Student: The target is barrier-to-autointegration factor, a small DNA-binding protein. Its site is a largely hydrophobic helical surface bordered by loops, and the binder is a nanobody.

The target sequence: MTTSQKHRDFVGEPMGDKPVRCLAGIGEVLGQKLECRGFDKAYMVLGQFLVLKKDEDLFREWLNDICGANAKQSQDCFECLREWCDAFL

The starting binder: EVQLVESGGGLVQPGGSLTLSCAASGFTFSTIVEAWYRQAPGKKRELVAYIFNNGIIGYMDSVKGRFTISRDNAKNSVYLQMNSLRAEDTAVYYCAKVVLSSSGSSGDVKAYWGQGTLVTVSS

A model of the two together, with the target as the first chain:
């Protein structure tokens, strides 16, 4: 398994009001950038993921555009949200 | 139960304008984001515009500068002002609403769709 502890922690429970930094792939730097653009809660990034109909390419392009996520970071965030949705939706 | 009802579609000439409305009823949950999609004949449904509960807005590139999404919270309604319409904008337009449960668990995130309103842009 190549998923991080952060990923496992996030997908193991409802996300509630968790800050955006709780998402796998989103650290302090990307989290601050997302917060500056108005995406301070993980559920807001989930909202964007769902609006993009869980499309990997569109979501990862958006994440790069909004906060500068590189390929690894955007892949980690995408997989984190996909697995969370599979477990809870 | 919850409902989303679109209205305002119709036939319009190229360069014309239409305002689409999406009225929501029966919702007791907090909104995350509301969006407009469209589906042209033989095509997949595609995102047109979205608006988050904190006012963040986005548009697909082909409609930027021509379409404006807005929300009236008092009327629980979302609008899509469509200007400078082109034949390629012909589609059934759908609104969608993504909500959080009032129980506070984000495990209760749900998406709802309206029935659609037809927009035809033809000379």
């Amino acid at each position: 398994m190549t998923t991080s502890q952060k990923h496992r922690d996030f997908v193991g429970e409802p996300m509630g009001d968790k800050p955006v930094r709780c998402l796998a792939g989103i650290g302090e730097v990307l989290g601050q950038k997302l917060e500056c653009r108005g995406f301070d809660k993980a559920y807001m990034v989930l909202g964007q993921f769902l609006v993009l109909k869980k499309d990997e390419d569109l979501f990862r392009e958006w994440l790069n555009d909004i906060c500068g996520a590189n390929a690894k970071q955007s892949q980690d965030c995408f997989e984190c949200l996909r697995e969370w949705c599979d477990a809870f939706l | 139960e919850v409902q989303l009802v679109e209205s305002g579609g119709g036939l319009v000439q190229p360069g014309g304008s239409l305002t689409l409305s999406c009225a929501a009823s029966g919702f007791t949950f907090s909104t995350i984001v509301e969006a407009w999609y469209r589906q042209a004949p033989g095509k997949k449904r595609e995102l047109v515009a979205y608006i988050f509960n904190n006012g963040i807005i986005g548009y697909m590139d082909s409609v930027k500068g021509r379409f404006t999404i807005s929300r009236d919270n008092a009327k629980n309604s979302v609008y899509l002002q469509m200007n400078s319409l082109r034949a390629e904008d012909t589609a059934v337009y759908y609104c969608a609403k993504v909500v959080l449960s009032s129980s506070g668990s984000s495990g209760d995130v749900k998406a709802y769709w309206g029935q659609g309103t037809l927009v035809t842009v033809s000379s």

Tutor: All structures and outcomes here come from a computational model, not from measurement. Numbering runs sequentially along each chain, without an antibody scheme.

Student: Binder Asn54, in the CDR2 loop, hydrogen-bonds to the backbone of target Gly38. What does Asn54→Val do to binding?

Tutor: Predicted binding becomes far weaker, with no reliable placement of the binder. Valine's side chain cannot make that hydrogen bond, which probably matters.

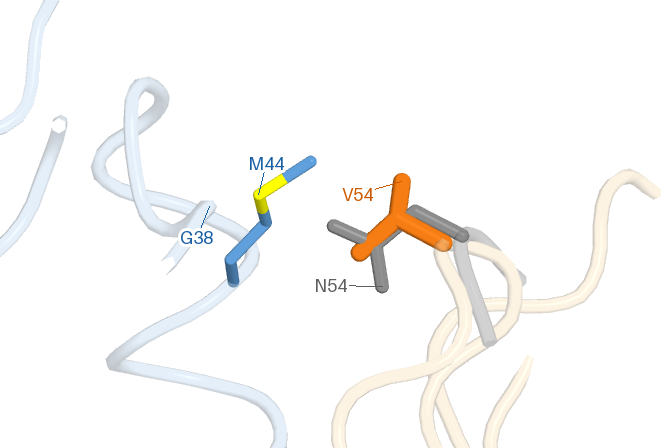
Asn54→Val beside target Gly38 and Met44, with the old side chain gray, the new one orange and target residues blue. Here and below, any dashes link polar atoms that lie close in one sampled model; the text goes by what most predictions agree on, which may be fewer bonds.

Student: Binder Ser106, in CDR3, grazes target Pro14, Met15 and Gly16. Which binds more tightly, Ser106→Lys or the running best?

Tutor: Neither; the predictions look about equivalent, so serine stays. Lysine rests against target Pro14, but its flexible chain apparently adds little.

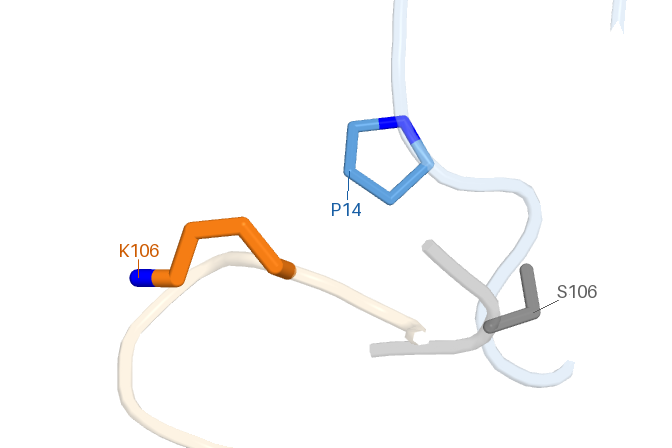
Ser106→Lys beside target Pro14, with the old binder overlaid on the new pose.

Student: Back at the binder's link to target Gly38, is Asn54→Tyr tighter, looser or the same?

Tutor: Far looser in the prediction, with no dependable pose. Tyrosine can hydrogen-bond, but its hydroxyl probably lies too far out to replace the short amide.

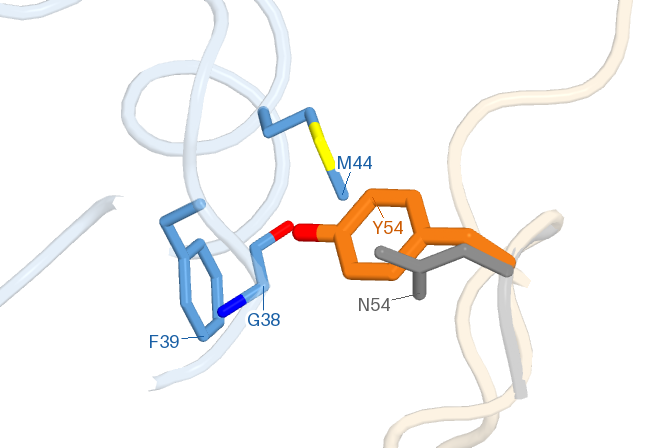
Asn54→Tyr overlaid on the earlier pose, beside target Gly38, Phe39 and Met44.

Student: Binder Ile56, in CDR2, lies against target Gly38 and Phe39. What follows from Ile56→Lys?

Tutor: Much weaker predicted binding, and the binder's position becomes uncertain. A charge is likely unwelcome against this nonpolar patch.

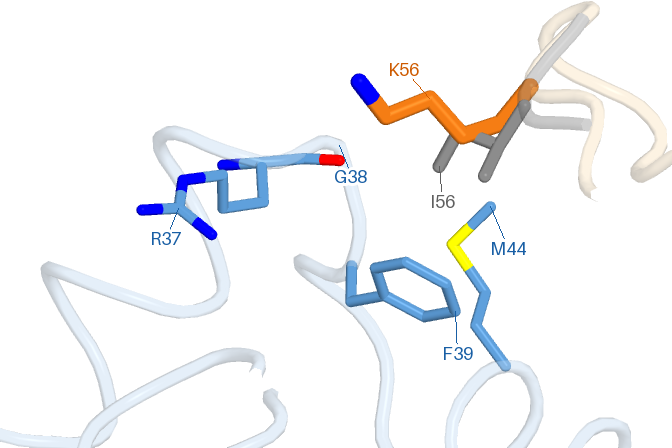
Ile56→Lys beside target Arg37, Gly38, Phe39 and Met44.

Student: Binder Ala35, in CDR1, just brushes target Val51. Does Ala35→Leu or the running best hold more tightly?

Tutor: The running best, by a wide predicted margin. The candidate has no trustworthy pose, perhaps because leucine needs more room than this spot offers.

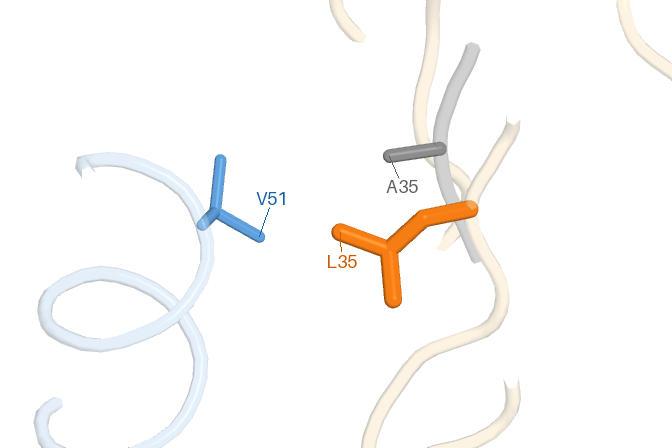
Ala35→Leu beside target Val51.

Student: What is the verdict on Asn54→Asp, which keeps the shape of the side chain bonded to target Gly38?

Tutor: Far looser, the model predicts, with no settled pose. Asparagine may donate a hydrogen bond to the backbone carbonyl, which negatively charged aspartate cannot do.

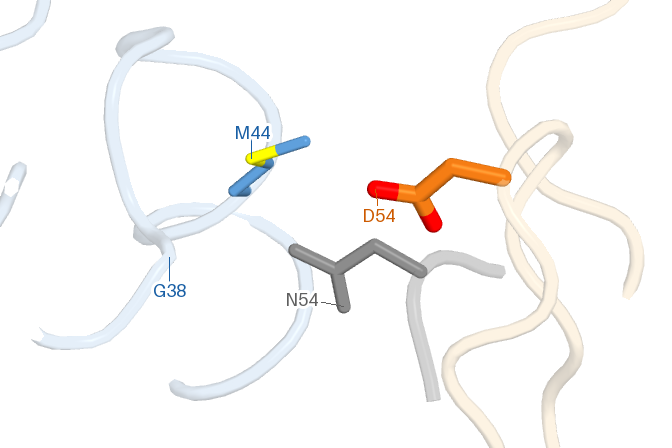
Asn54→Asp beside target Gly38 and Met44.

Student: Binder Tyr50, in CDR2, touches target Gln48 and Val51 and hydrogen-bonds to that glutamine. How does Tyr50→Gly affect binding?

Tutor: It is predicted to weaken greatly, leaving no convincing complex. Removing the side chain presumably sacrifices both packing and bonding, and may loosen the backbone.

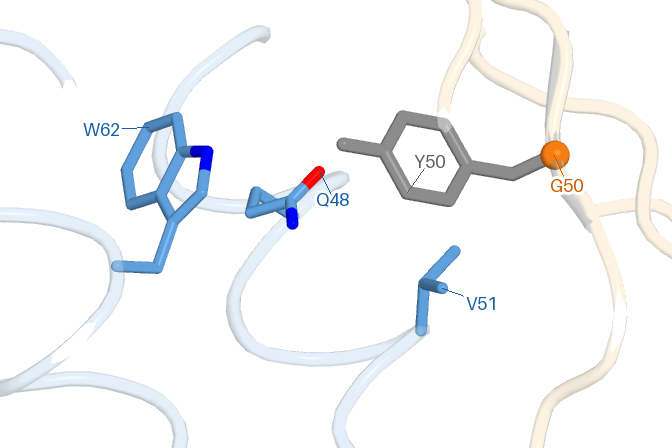
Tyr50→Gly overlaid on the earlier pose, beside target Gln48, Val51 and Trp62.

Student: Returning to the serine that skims target Pro14 through Gly16, which is tighter, Ser106→Tyr or the running best?

Tutor: The candidate is predicted tighter and becomes the running best. Tyrosine packs against target Pro14, and aromatic rings often suit proline, which may explain the gain over serine and lysine.

Elsewhere, binder framework Arg45 trades its backbone hydrogen bond with target Lys53 for packing on Lys53 and Leu58 and a salt bridge to Asp55. Binder Val33 loses target Val51, and binder Tyr50 loses its bond to target Gln48, so the effect may not be purely local.

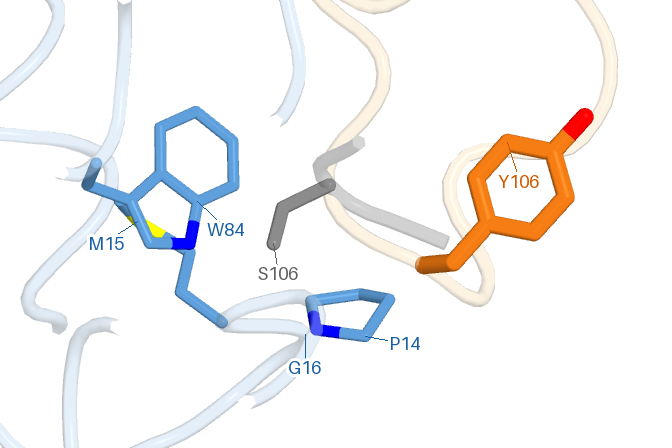
Ser106→Tyr beside target Pro14, Met15, Gly16 and Trp84.

Student: With Tyr106 carried forward, binder Ala111 in CDR3 touches target Leu50. Is Ala111→Trp tighter, looser or the same?

Tutor: Far looser, as computed. Tryptophan reaches target Leu50 and Val51, but the pose shifts. Among other rearrangements, binder Ala35 leaves target Val51 and binder Arg45 loses its salt bridge. The bulky ring probably disturbs the fit.

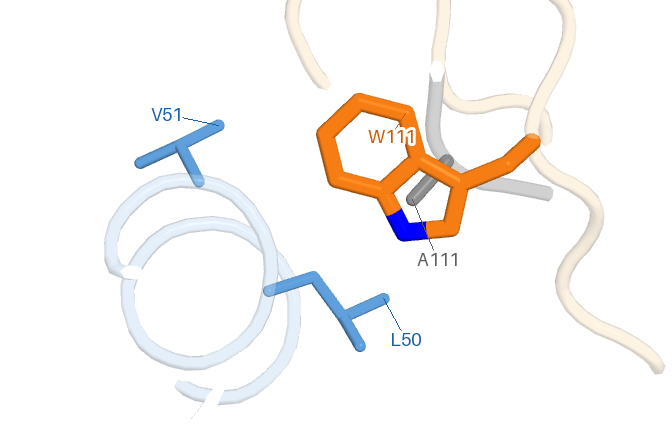
Ala111→Trp beside target Leu50 and Val51.

Student: What does Ile56→Phe do, where the binder's isoleucine meets target Gly38 and Phe39?

Tutor: Predicted binding becomes weaker. The ring keeps target Phe39 and reaches Ile66 but gives up Gly38, while binder Arg45 loses its packing and salt bridge. Shape seems to matter here alongside hydrophobicity.

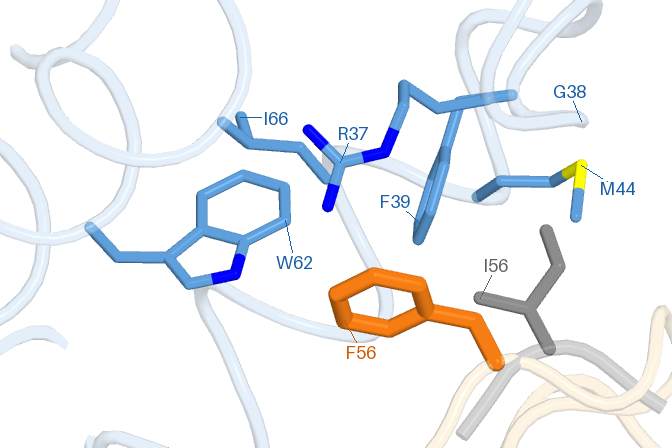
Ile56→Phe among target residues including Gly38, Phe39 and Ile66.

Student: Asn54→Val comes up again, replacing the partner of target Gly38 with binder Tyr106 now present. Which design binds more tightly?

Tutor: The running best, by far, in the prediction. Again no reliable pose emerges, suggesting that Tyr106 cannot compensate for the missing amide.

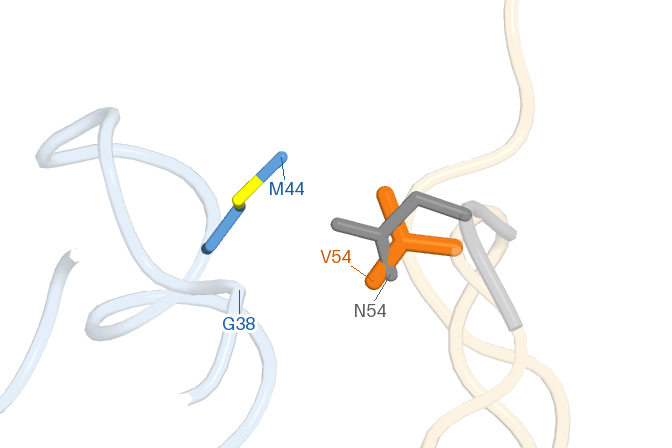
Asn54→Val beside target Gly38 and Met44.

Student: Binder Val98, in CDR3, nestles against target Gly47, Leu50 and Val51. What is the verdict on Val98→Leu?

Tutor: Much looser modelled binding. Of those partners, leucine keeps only Leu50. Its longer, differently branched chain probably fits the helix less well.

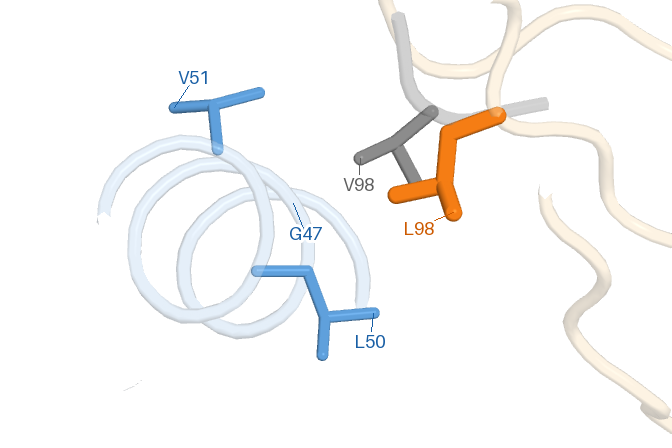
Val98→Leu beside target Gly47, Leu50 and Val51.

Student: Binder Val33, in CDR1, sits on target Gly47. What consequence does Val33→Leu have?

Tutor: Binding is predicted to become far weaker. Leucine touches target Gly47, Gln48 and Val51, but binder framework Trp113 loses its hydrogen bond to the backbone of target Leu50. Extra bulk may prop the surfaces apart despite the added local contact.

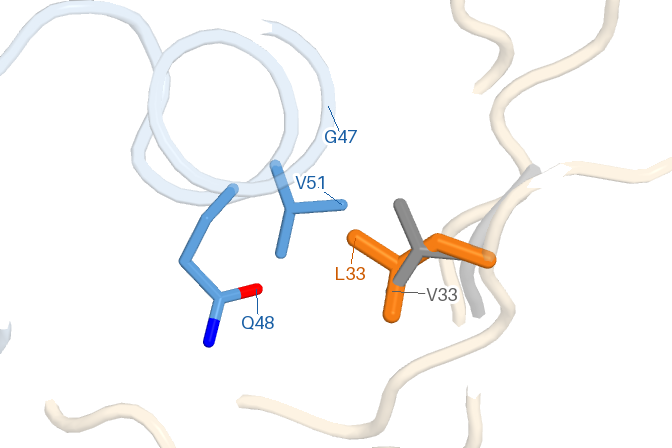
Val33→Leu beside target Gly47, Gln48 and Val51.

Student: Binder Phe52, in CDR2, lies against target Phe39, Met44 and Gln48. Which holds more tightly, Phe52→Tyr or the running best?

Tutor: The candidate, the model predicts, so it becomes the running best. Tyrosine keeps those contacts and hydrogen-bonds to target Gln48 and the backbone of target Met44. Its hydroxyl likely supplies the gain, although binder Arg45 loses touch with target Leu58.

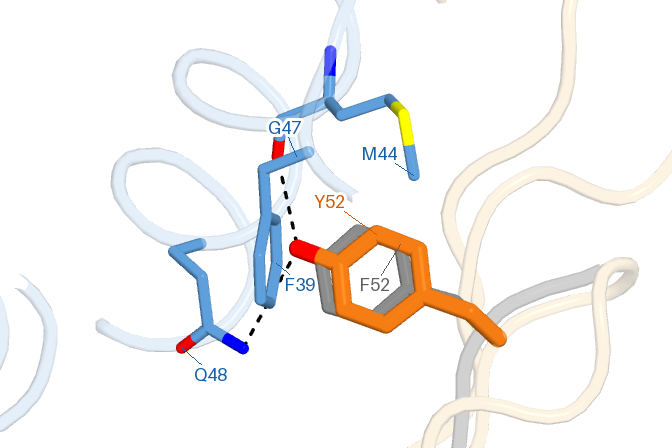
Phe52→Tyr beside target Phe39, Met44, Gly47 and Gln48.

Student: With both new tyrosines kept, binder Ala111 still touches target Leu50. Is Ala111→Phe tighter, looser or the same?

Tutor: Looser, as predicted. Phenylalanine still meets Leu50, but contacts reshuffle: binder Tyr37 gains a bond to the backbone of target Val51, while binder Ala35 loses that valine and binder Tyr50 loses a bond to target Trp62. Like tryptophan, it seems too large.

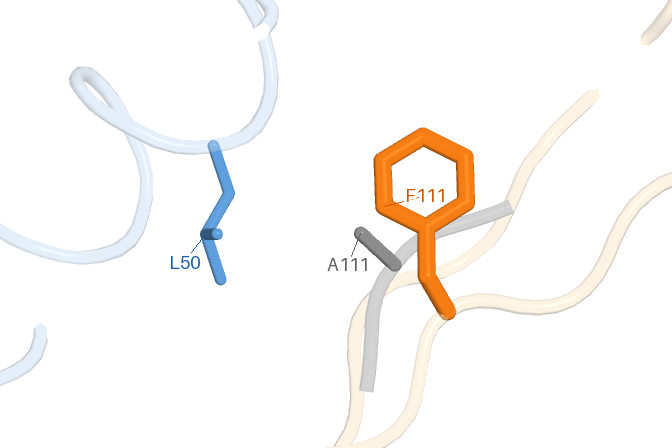
Ala111→Phe beside target Leu50.

Student: Binder Tyr52 packs against target Phe39, Met44 and Gln48, bonding to the latter two. What does Tyr52→Gln do?

Tutor: Computed binding becomes much weaker. Only the Phe39 contact survives, suggesting that a polar group needs the ring to fill this space and position it.

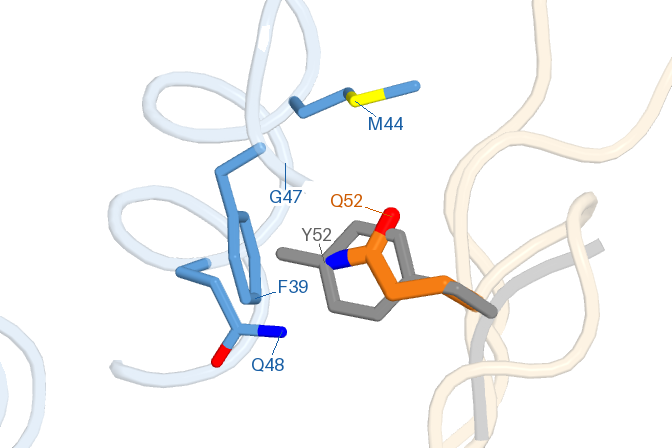
Tyr52→Gln beside target Phe39, Met44, Gly47 and Gln48.

Student: Tyr52→Thr replaces that same packed, hydrogen-bonded ring. Does this candidate or the running best bind more tightly?

Tutor: The running best is predicted far tighter. Threonine also retains only target Phe39, and is probably too short to reach the other partners.

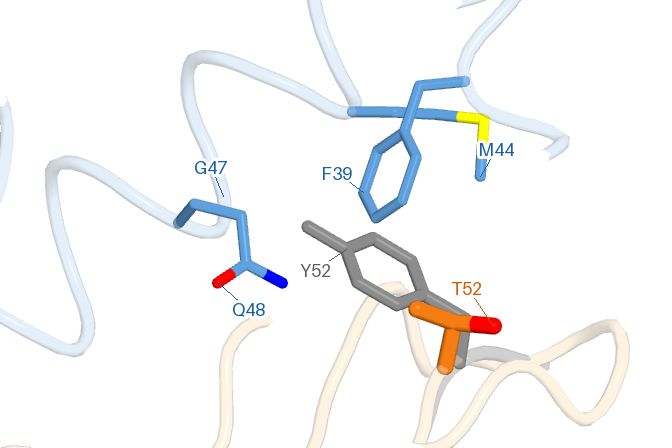
Tyr52→Thr beside target Phe39, Met44, Gly47 and Gln48.

Student: Which design is best overall?

Tutor: The one carrying Ser106→Tyr and Phe52→Tyr. Its predicted binding is far better than the starting binder's, and its interface is modelled with confidence.

Its sequence: EVQLVESGGGLVQPGGSLTLSCAASGFTFSTIVEAWYRQAPGKKRELVAYIYNNGIIGYMDSVKGRFTISRDNAKNSVYLQMNSLRAEDTAVYYCAKVVLSSSGSYGDVKAYWGQGTLVTVSS

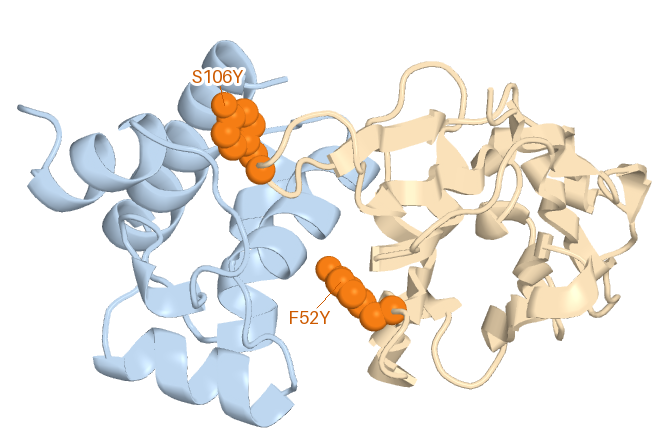
The whole final complex, with the target pale blue, the binder pale orange and side chains that differ from the start as orange spheres.

Student: What does this target want from a binder?

Tutor: The predictions favor compact nonpolar residues against the target helix bearing Gly47, Leu50 and Val51: binder Val33, Ala35, Val98 and Ala111. Around them, they favor binder tyrosines: Tyr50 at target Gln48 and Trp62, Tyr52 packing and hydrogen-bonding at target Met44 and Gln48, and Tyr106 on target Pro14. At the target's Gly38 and Phe39 loop, they favor the short amide of binder Asn54 and the branched hydrocarbon of binder Ile56.

They disfavor enlarging the compact residues, removing the rings at binder positions 50 and 52, putting lysine or phenylalanine at 56, and replacing Asn54, even with similarly shaped aspartate.